The binder covers a surface of UPF0102 protein ENL23_02985, from unclassified Candidatus Bipolaricaulota, that has two parts: a loop between strands, carrying a proline and a phenylalanine, and an arginine-rich helical face. Every structure here is predicted, and each verdict on binding is computed from those structures, not measured.

The target: MNRRERIGKEGERAACEYLHKEGYSLIERNWRCPFGEIDIIARDGDTLAFVEVKRRSRSGYGGAEGALTLHKQRRIVAAARMYLSQVESDLPVRFDLVAIEKGRLSLFKSAFELEDRCTPTL

The starting design, a 67-residue minibinder: MKYTIDAFYDEDGDLQKIILKKPDGKEVFKVELANFPVTPGTYEVELDEKKVKKLIEIMEDYVESFQ

Backbone model:
Amino acid sequence: MNRRERIGKEGERAACEYLHKEGYSLIERNWRCPFGEIDIIARDGDTLAFVEVKRRSRSGYGGAEGALTLHKQRRIVAAARMYLSQVESDLPVRFDLVAIEKGRLSLFKSAFELEDRCTPTL
Amino acid sequence: MKYTIDAFYDEDGDLQKIILKKPDGKEVFKVELANFPVTPGTYEVELDEKKVKKLIEIMEDYVESFQ
């Protein structure tokens, strides 16, 4: 396991624990498909949440405040749609972000959206 | 039925081309963002007719999102 991979897995474990304390029920970790990887898939009540875990830079330099690039958002959305088609879920979906900065975790519900004009009913 | 997805990534790991194939290897659908040769990856997925149509839709929307 390389250094980048190890650091990512440690942050994901911390995020899972945090989400559990926030009342989420964890379903999947590190779900992979051709479009990319979804760090955490969990339920927040009756909402199916696709959660990205992002470590903030110590310097806060150049967009390091935990924002997701549009490119990354597109990959997560495509991956989530593939997951939904495979498990045939009709739950409302949401895309959340857990930001980690020096051991402090912050949860941003609805950090970005699937298309507003389409209800993701599969 | 087991379909195959050939996914082609650039040096940064970004998905550039996707080919969906039937179990016999016949290409069903293809999308690409670039013509540059990249490292392939292969995925196997269990799909029925409904899931094939949905996957094609996802592939199309993914490419369109870059326009």

At the outset, the binder's strands and helix gather around the target's Pro34 and Phe35, while that helix also meets the target's His71, Arg74, Arg75, Ala78, Arg81 and Glu88. All mutations are in the binder, and each mutant is made from the running best and compared with it.

Problem. What follows from changing isoleucine 18 to methionine in strand 2 and tyrosine 43 to phenylalanine in strand 4?

Solution. The mutant ranks better and becomes the running best. Ile18 touched the target's Phe35, and the longer, flexible Met18 reaches Pro34 as well. Phe43 lacks the hydroxyl but still lies against the target's Cys33 and Pro34. Fuller nonpolar cover of the loop may help, though neither mutation is tested alone.

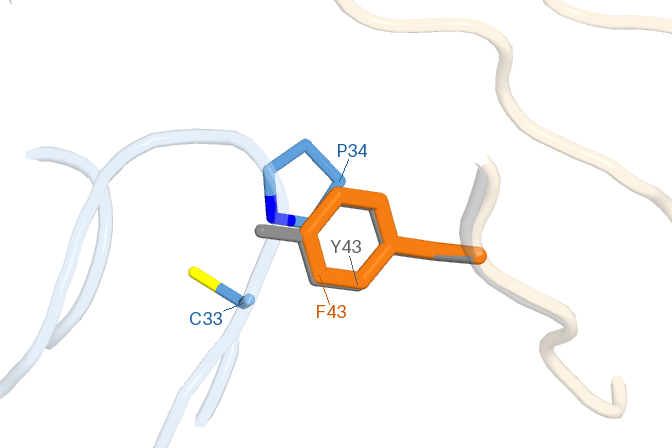
Tyrosine 43 to phenylalanine beside the target's Cys33 and Pro34, with the old side chain gray, the new one orange and target residues blue. These views use one predicted model apiece and draw its polar contacts as dashes; the text goes by what most predictions agree on, which may be fewer bonds.

Problem. How does the design fare with isoleucine 5 to histidine and leucine 15 to methionine in the strands, plus phenylalanine 66 to lysine in the helix?

Solution. It ranks far worse, and no reliable bound arrangement emerges. Ile5, Leu15 and Phe66 had rested on the target's Pro34, Phe35 and the His71–Arg74 pair, respectively. Histidine makes a nonpolar contact polar, and lysine brings positive charge toward an arginine; either could be costly.

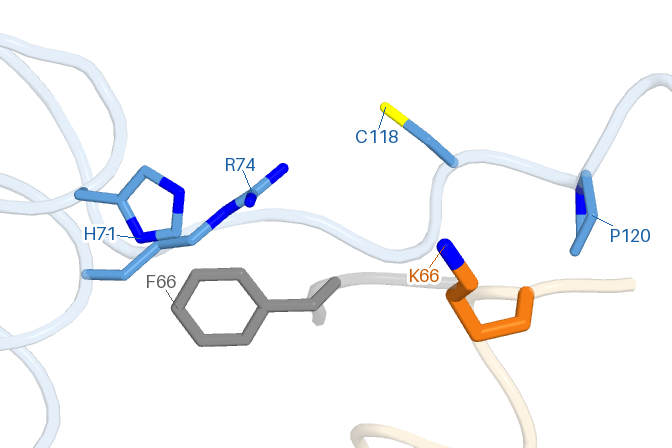
Phenylalanine 66 to lysine, with the target's His71, Arg74, Cys118 and Pro120.

Problem. What does glycine 13 to lysine do in a binder loop?

Solution. This mutation is predicted to boost binding greatly, and it is kept. Gly13 only grazed the target's Arg75, and Lys13 has no lasting contact, so the effect seems indirect. The interface shifts: binder Pro37 settles against the target's Arg75, and binder Thr39 meets Pro34, forming a hydrogen bond between backbones. The binder gives up Tyr9's hydrogen bond to Pro34, Asp14's salt bridge to Arg75 and Leu15's contact with Phe35. Replacing flexible glycine may favor a different seating.

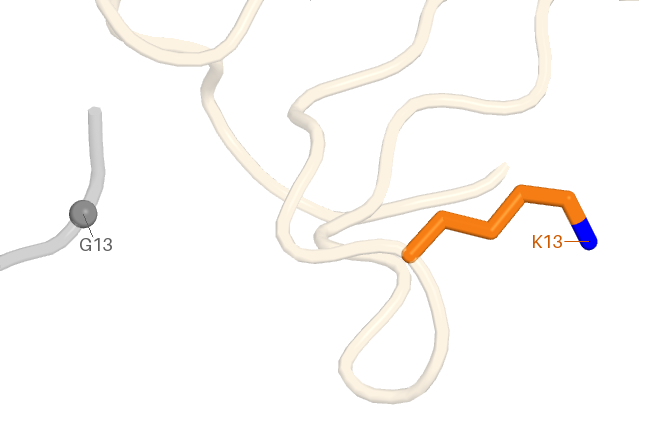
Glycine 13 to lysine, with no target residue near enough to be drawn.

Problem. What comes of isoleucine 5 to alanine and alanine 7 to tyrosine in strand 1, with phenylalanine 66 to histidine?

Solution. The result is a far poorer predicted binder, whose placement is uncertain. Alanine shortens a side chain that covered the target's Pro34, while tyrosine adds bulk where Ala7 just brushed it. Histidine offers the target's His71 and Arg74 a smaller, more polar ring. Any of these could be responsible.

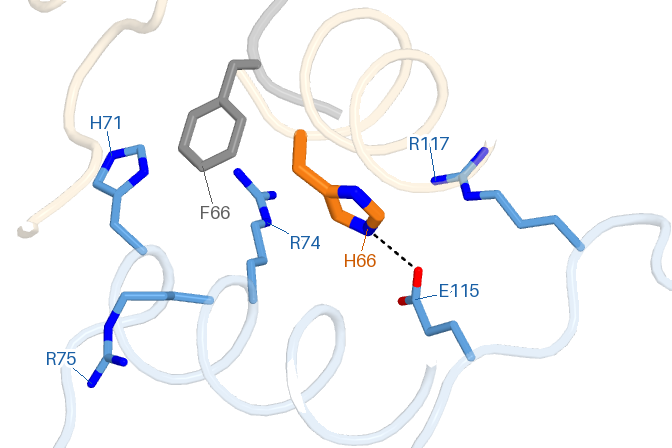
Phenylalanine 66 to histidine, with the target's His71, Arg74 and Arg75.

Problem. Where does the design stand after threonine 4 to serine in strand 1, with phenylalanine 36 to leucine and threonine 39 to methionine in a loop?

Solution. It ranks better, and all three mutations carry forward. Binder positions 4 and 36 make no regular target contact before or after. Met39 loses threonine's hydrogen bonds to the target's Gly36 and Arg75, but stretches across the target's Arg32, Pro34, Gly36 and Glu37 and retains the backbone bond to Pro34. The broader contact might help, but the credit cannot be divided.

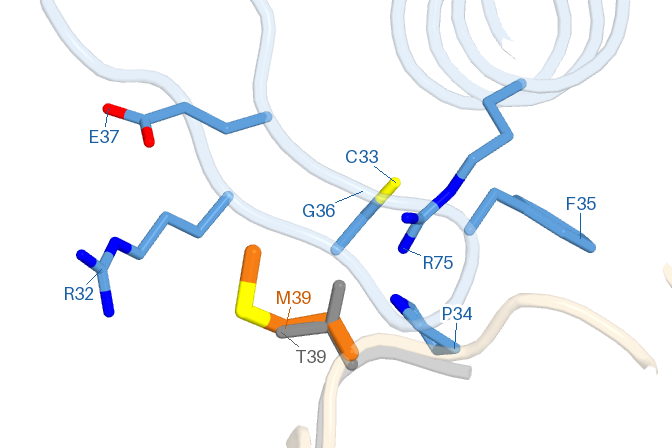
Threonine 39 to methionine, with the target's Arg32 through Glu37 and Arg75.

Problem. What is the effect of lysine 51 to glutamate and glutamate 64 to aspartate, both in the helix?

Solution. The pair is predicted to diminish binding sharply. Lys51 formed a salt bridge with the target's Glu88, whereas Glu51 merely skims Ser85. Position 64 stays clear of the target. Binder Met39 also loses its hold on the target's Pro34, and binder Pro37 leaves Arg75. Turning an attraction into a repulsion is the likeliest cause.

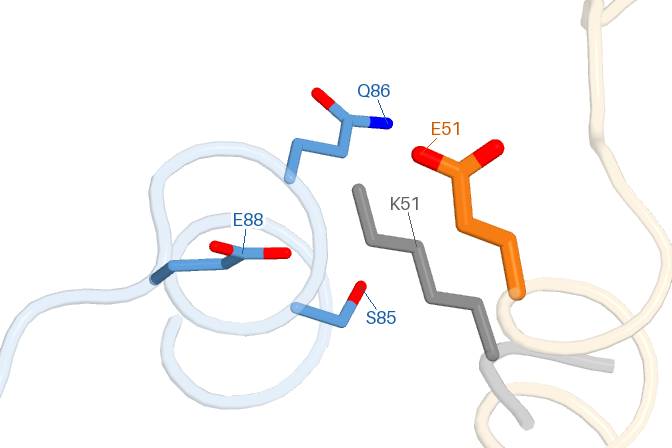
Lysine 51 to glutamate, with the target's Ser85, Gln86 and Glu88.

Problem. How do glutamine 16 to serine in strand 2, and tyrosine 62 to phenylalanine and phenylalanine 66 to leucine in the helix, play out?

Solution. This mutant ranks worse. Position 16 remains off the interface, Phe62 keeps the target's Phe35, Arg75 and Ala78 as neighbors, and Leu66 keeps His71 and Arg74. Elsewhere, binder Ile58 leaves the target's Ala78 and binder Val45 leaves Met82, while other contacts form. The contacts offer no clear explanation, though the smaller side chains may fit less snugly.

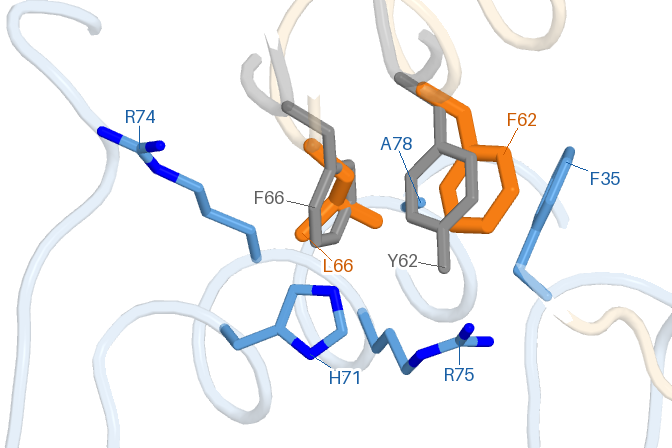
Tyrosine 62 to phenylalanine and phenylalanine 66 to leucine, with the target's Phe35, His71, Arg74, Arg75 and Ala78.

Problem. What happens with valine 38 to aspartate in a loop, valine 45 to tyrosine in strand 4 and isoleucine 58 to tryptophan in the helix?

Solution. The ranking is far worse. Asp38 loses valine's faint touch on the target's Pro34 and Arg75. Tyr45 extends from the target's Met82 to Pro34 and Gln86. Trp58 abandons the target's Phe35 and Ala78, lying instead along Arg81, Met82, Ser85, Thr121 and Leu122. Binder Met39's backbone bond to Pro34 disappears, suggesting that the large rings displace the binder.

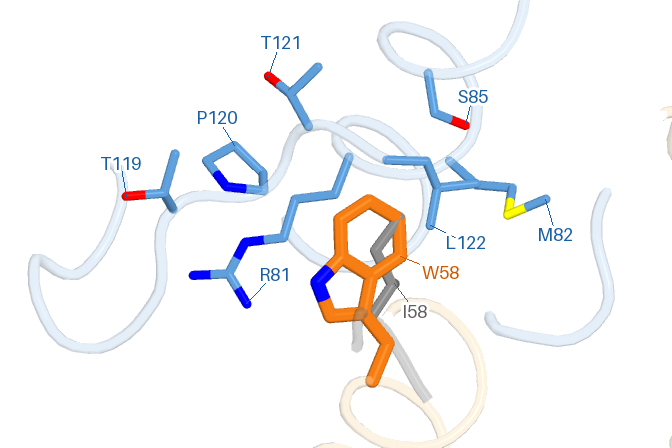
Isoleucine 58 to tryptophan, with the target's Arg81, Met82, Ser85, Thr121 and Leu122.

Problem. How does methionine 39 to lysine compare?

Solution. Predicted binding is essentially unchanged, so Met39 stays. Lysine's long chain still covers the target's Arg32, Pro34 and Gly36, though not Glu37, and the backbone bond survives. Its charge sits near Arg32 at little apparent cost, perhaps because both tips can reach water.

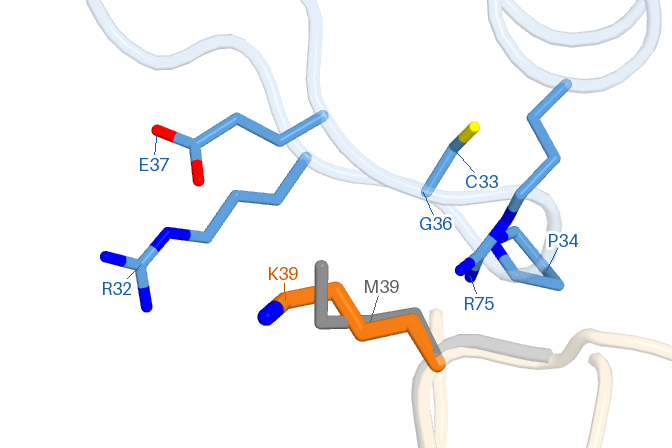
Methionine 39 to lysine, with the target's Arg32, Pro34, Gly36 and Glu37.

Problem. What results from valine 38 to glutamate, methionine 39 to tyrosine and valine 45 to leucine?

Solution. Together they make a much poorer predicted binder. Leu45 still meets the target's Met82, but neither Glu38 nor Tyr39 holds a contact, so the backbone bond to the target's Pro34 is gone. Binder Tyr9 and Asp14 regain their early links to Pro34 and Arg75, suggesting a slide back toward the original seating. Both mutants with an acid at position 38 fare badly, although neither isolates it.

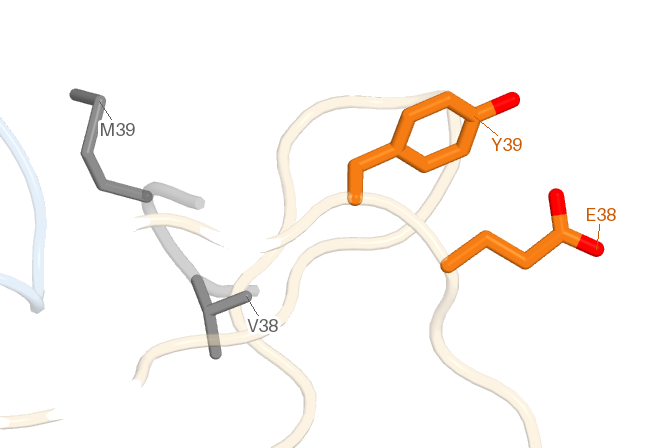
Methionine 39 to tyrosine and valine 38 to glutamate, with no target residue within drawing range.

Problem. What if two earlier mutations are reversed, methionine 39 to threonine and phenylalanine 43 to tyrosine?

Solution. The mutant ranks about level and is not adopted. Thr39 trades methionine's broad contact for a hydrogen bond to the target's Arg75, keeping the backbone bond to Pro34. Tyr43 leaves the target's Arg32 but bonds to the backbone of Cys33. Polar contacts may offset the lost packing, so methionine looks dispensable.

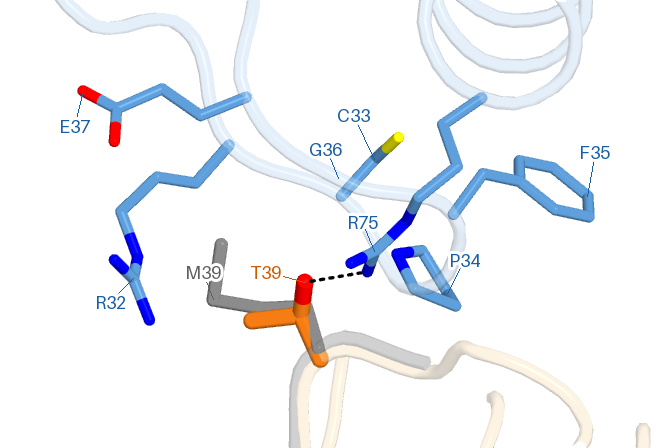
Methionine 39 to threonine, with the target's Arg32 through Glu37 and Arg75.

Problem. Does glutamate 64 to arginine in the helix alter the ranking?

Solution. Hardly at all, and the running best stands. Glu64 had no stable partner, and Arg64 only brushes the target's Cys118. Tolerance of this charge reversal supports, without proving, the idea that position 51 caused the earlier drop.

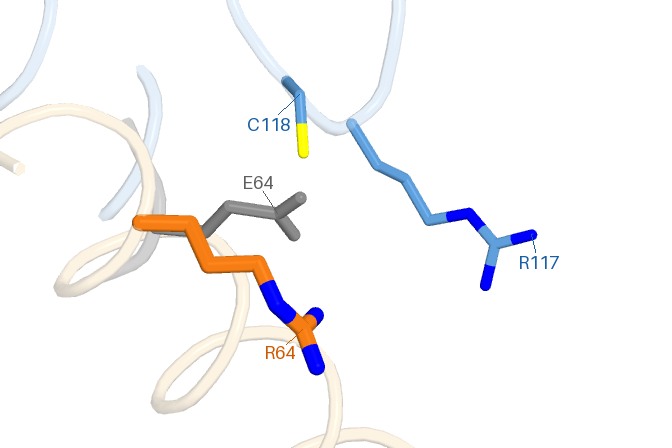
Glutamate 64 to arginine, with the target's Arg117 and Cys118.

Problem. What does methionine 39 to histidine bring?

Solution. It is an equally good predicted binder, near enough, and Met39 is retained. The ring contacts the target's Arg32, Pro34 and Gly36 but misses Glu37. The backbone bond to Pro34 persists, and probably matters more than the particular side chain.

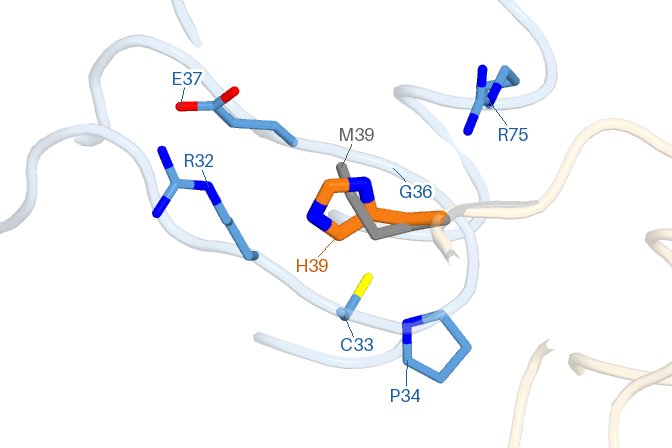
Methionine 39 to histidine, with the target's Arg32, Pro34, Gly36 and Glu37.

Problem. How does the binder respond to methionine 18 to valine, phenylalanine 43 to tryptophan and isoleucine 58 to glutamate?

Solution. These mutations are predicted to diminish binding severely, leaving no dependable model of the complex. All three original residues touched the target's Pro34 or Phe35. Valine has less reach, tryptophan may crowd the loop, and glutamate would put charge against the target's Phe35 and Ala78, despite the nearby Arg81. Their separate effects are unknown.

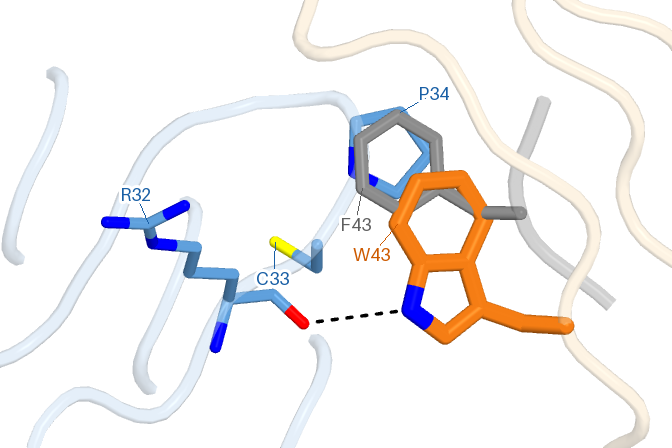
Phenylalanine 43 to tryptophan, with the target's Arg32, Cys33 and Pro34.

Problem. What about alanine 7 to valine in strand 1?

Solution. The ranking holds steady, and Ala7 remains. Valine makes fuller contact with the target's Pro34, and binder Val38's backbone bonds to Arg75, but binder Met39 no longer rests on Pro34. One contact seems to replace another.

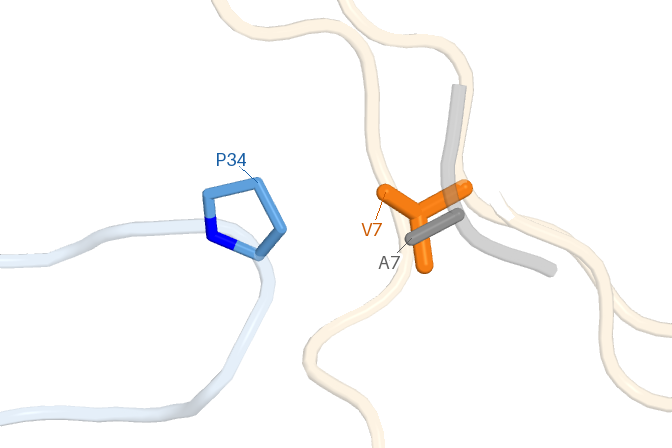
Alanine 7 to valine, with the target's Pro34.

Problem. How do glutamine 16 to serine, aspartate 24 to asparagine in a loop, and phenylalanine 43 to tyrosine compare?

Solution. They leave predicted binding much the same and are not kept. Positions 16 and 24 stay away from the target. Tyr43 preserves the contacts with the target's Arg32, Cys33 and Pro34 and adds a hydrogen bond to Cys33's backbone, while binder Val45 loses Met82. Either ring appears acceptable.

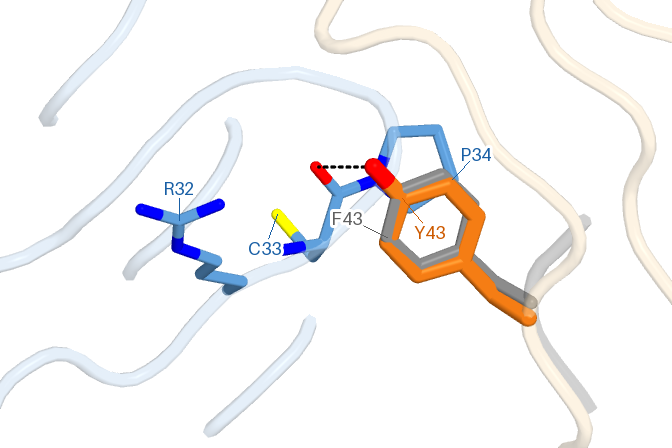
Phenylalanine 43 to tyrosine, with the target's Arg32, Cys33 and Pro34.

The best design overall carries threonine 4 to serine, glycine 13 to lysine, isoleucine 18 to methionine, phenylalanine 36 to leucine, threonine 39 to methionine and tyrosine 43 to phenylalanine. It ranks far better than the start, with a confidently predicted interface.

Its sequence: MKYSIDAFYDEDKDLQKMILKKPDGKEVFKVELANLPVMPGTFEVELDEKKVKKLIEIMEDYVESFQ

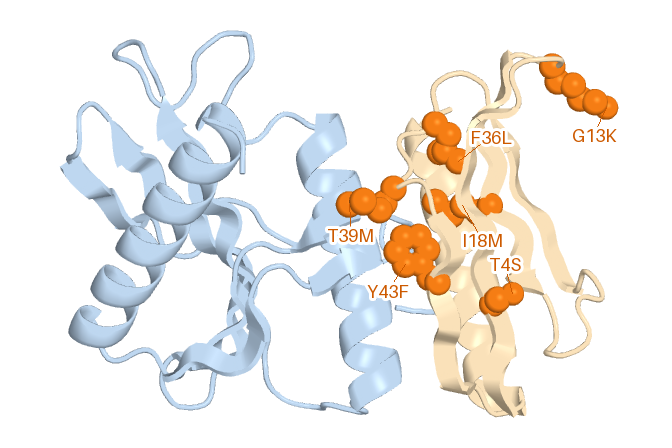
The final complex, with the target pale blue, the binder pale orange and side chains that differ from the start as orange spheres.

The predictions favor a close nonpolar fit around the target's Pro34 and Phe35, supplied by binder Ile5, Met18, Ile58, Met59 and Tyr62, with phenylalanine or tyrosine at 43. They also favor a backbone hydrogen bond from binder position 39 to Pro34, which methionine, lysine, histidine and threonine all permit. Lysine in place of glycine at binder position 13 helps, apparently by influencing how the binder sits.

Along the target's helical face and the loop beside it, the preferred arrangement has binder Phe66 against His71 and Arg74, Asp61 paired with Arg81, and a positive residue at 51 facing Glu88. Binder position 64 tolerates either charge. The changes to avoid, all inferred from combined mutations, are acids at binder positions 38, 51 and 58, large rings at 7, 45 and 58, and smaller or more polar residues at 5 and 66.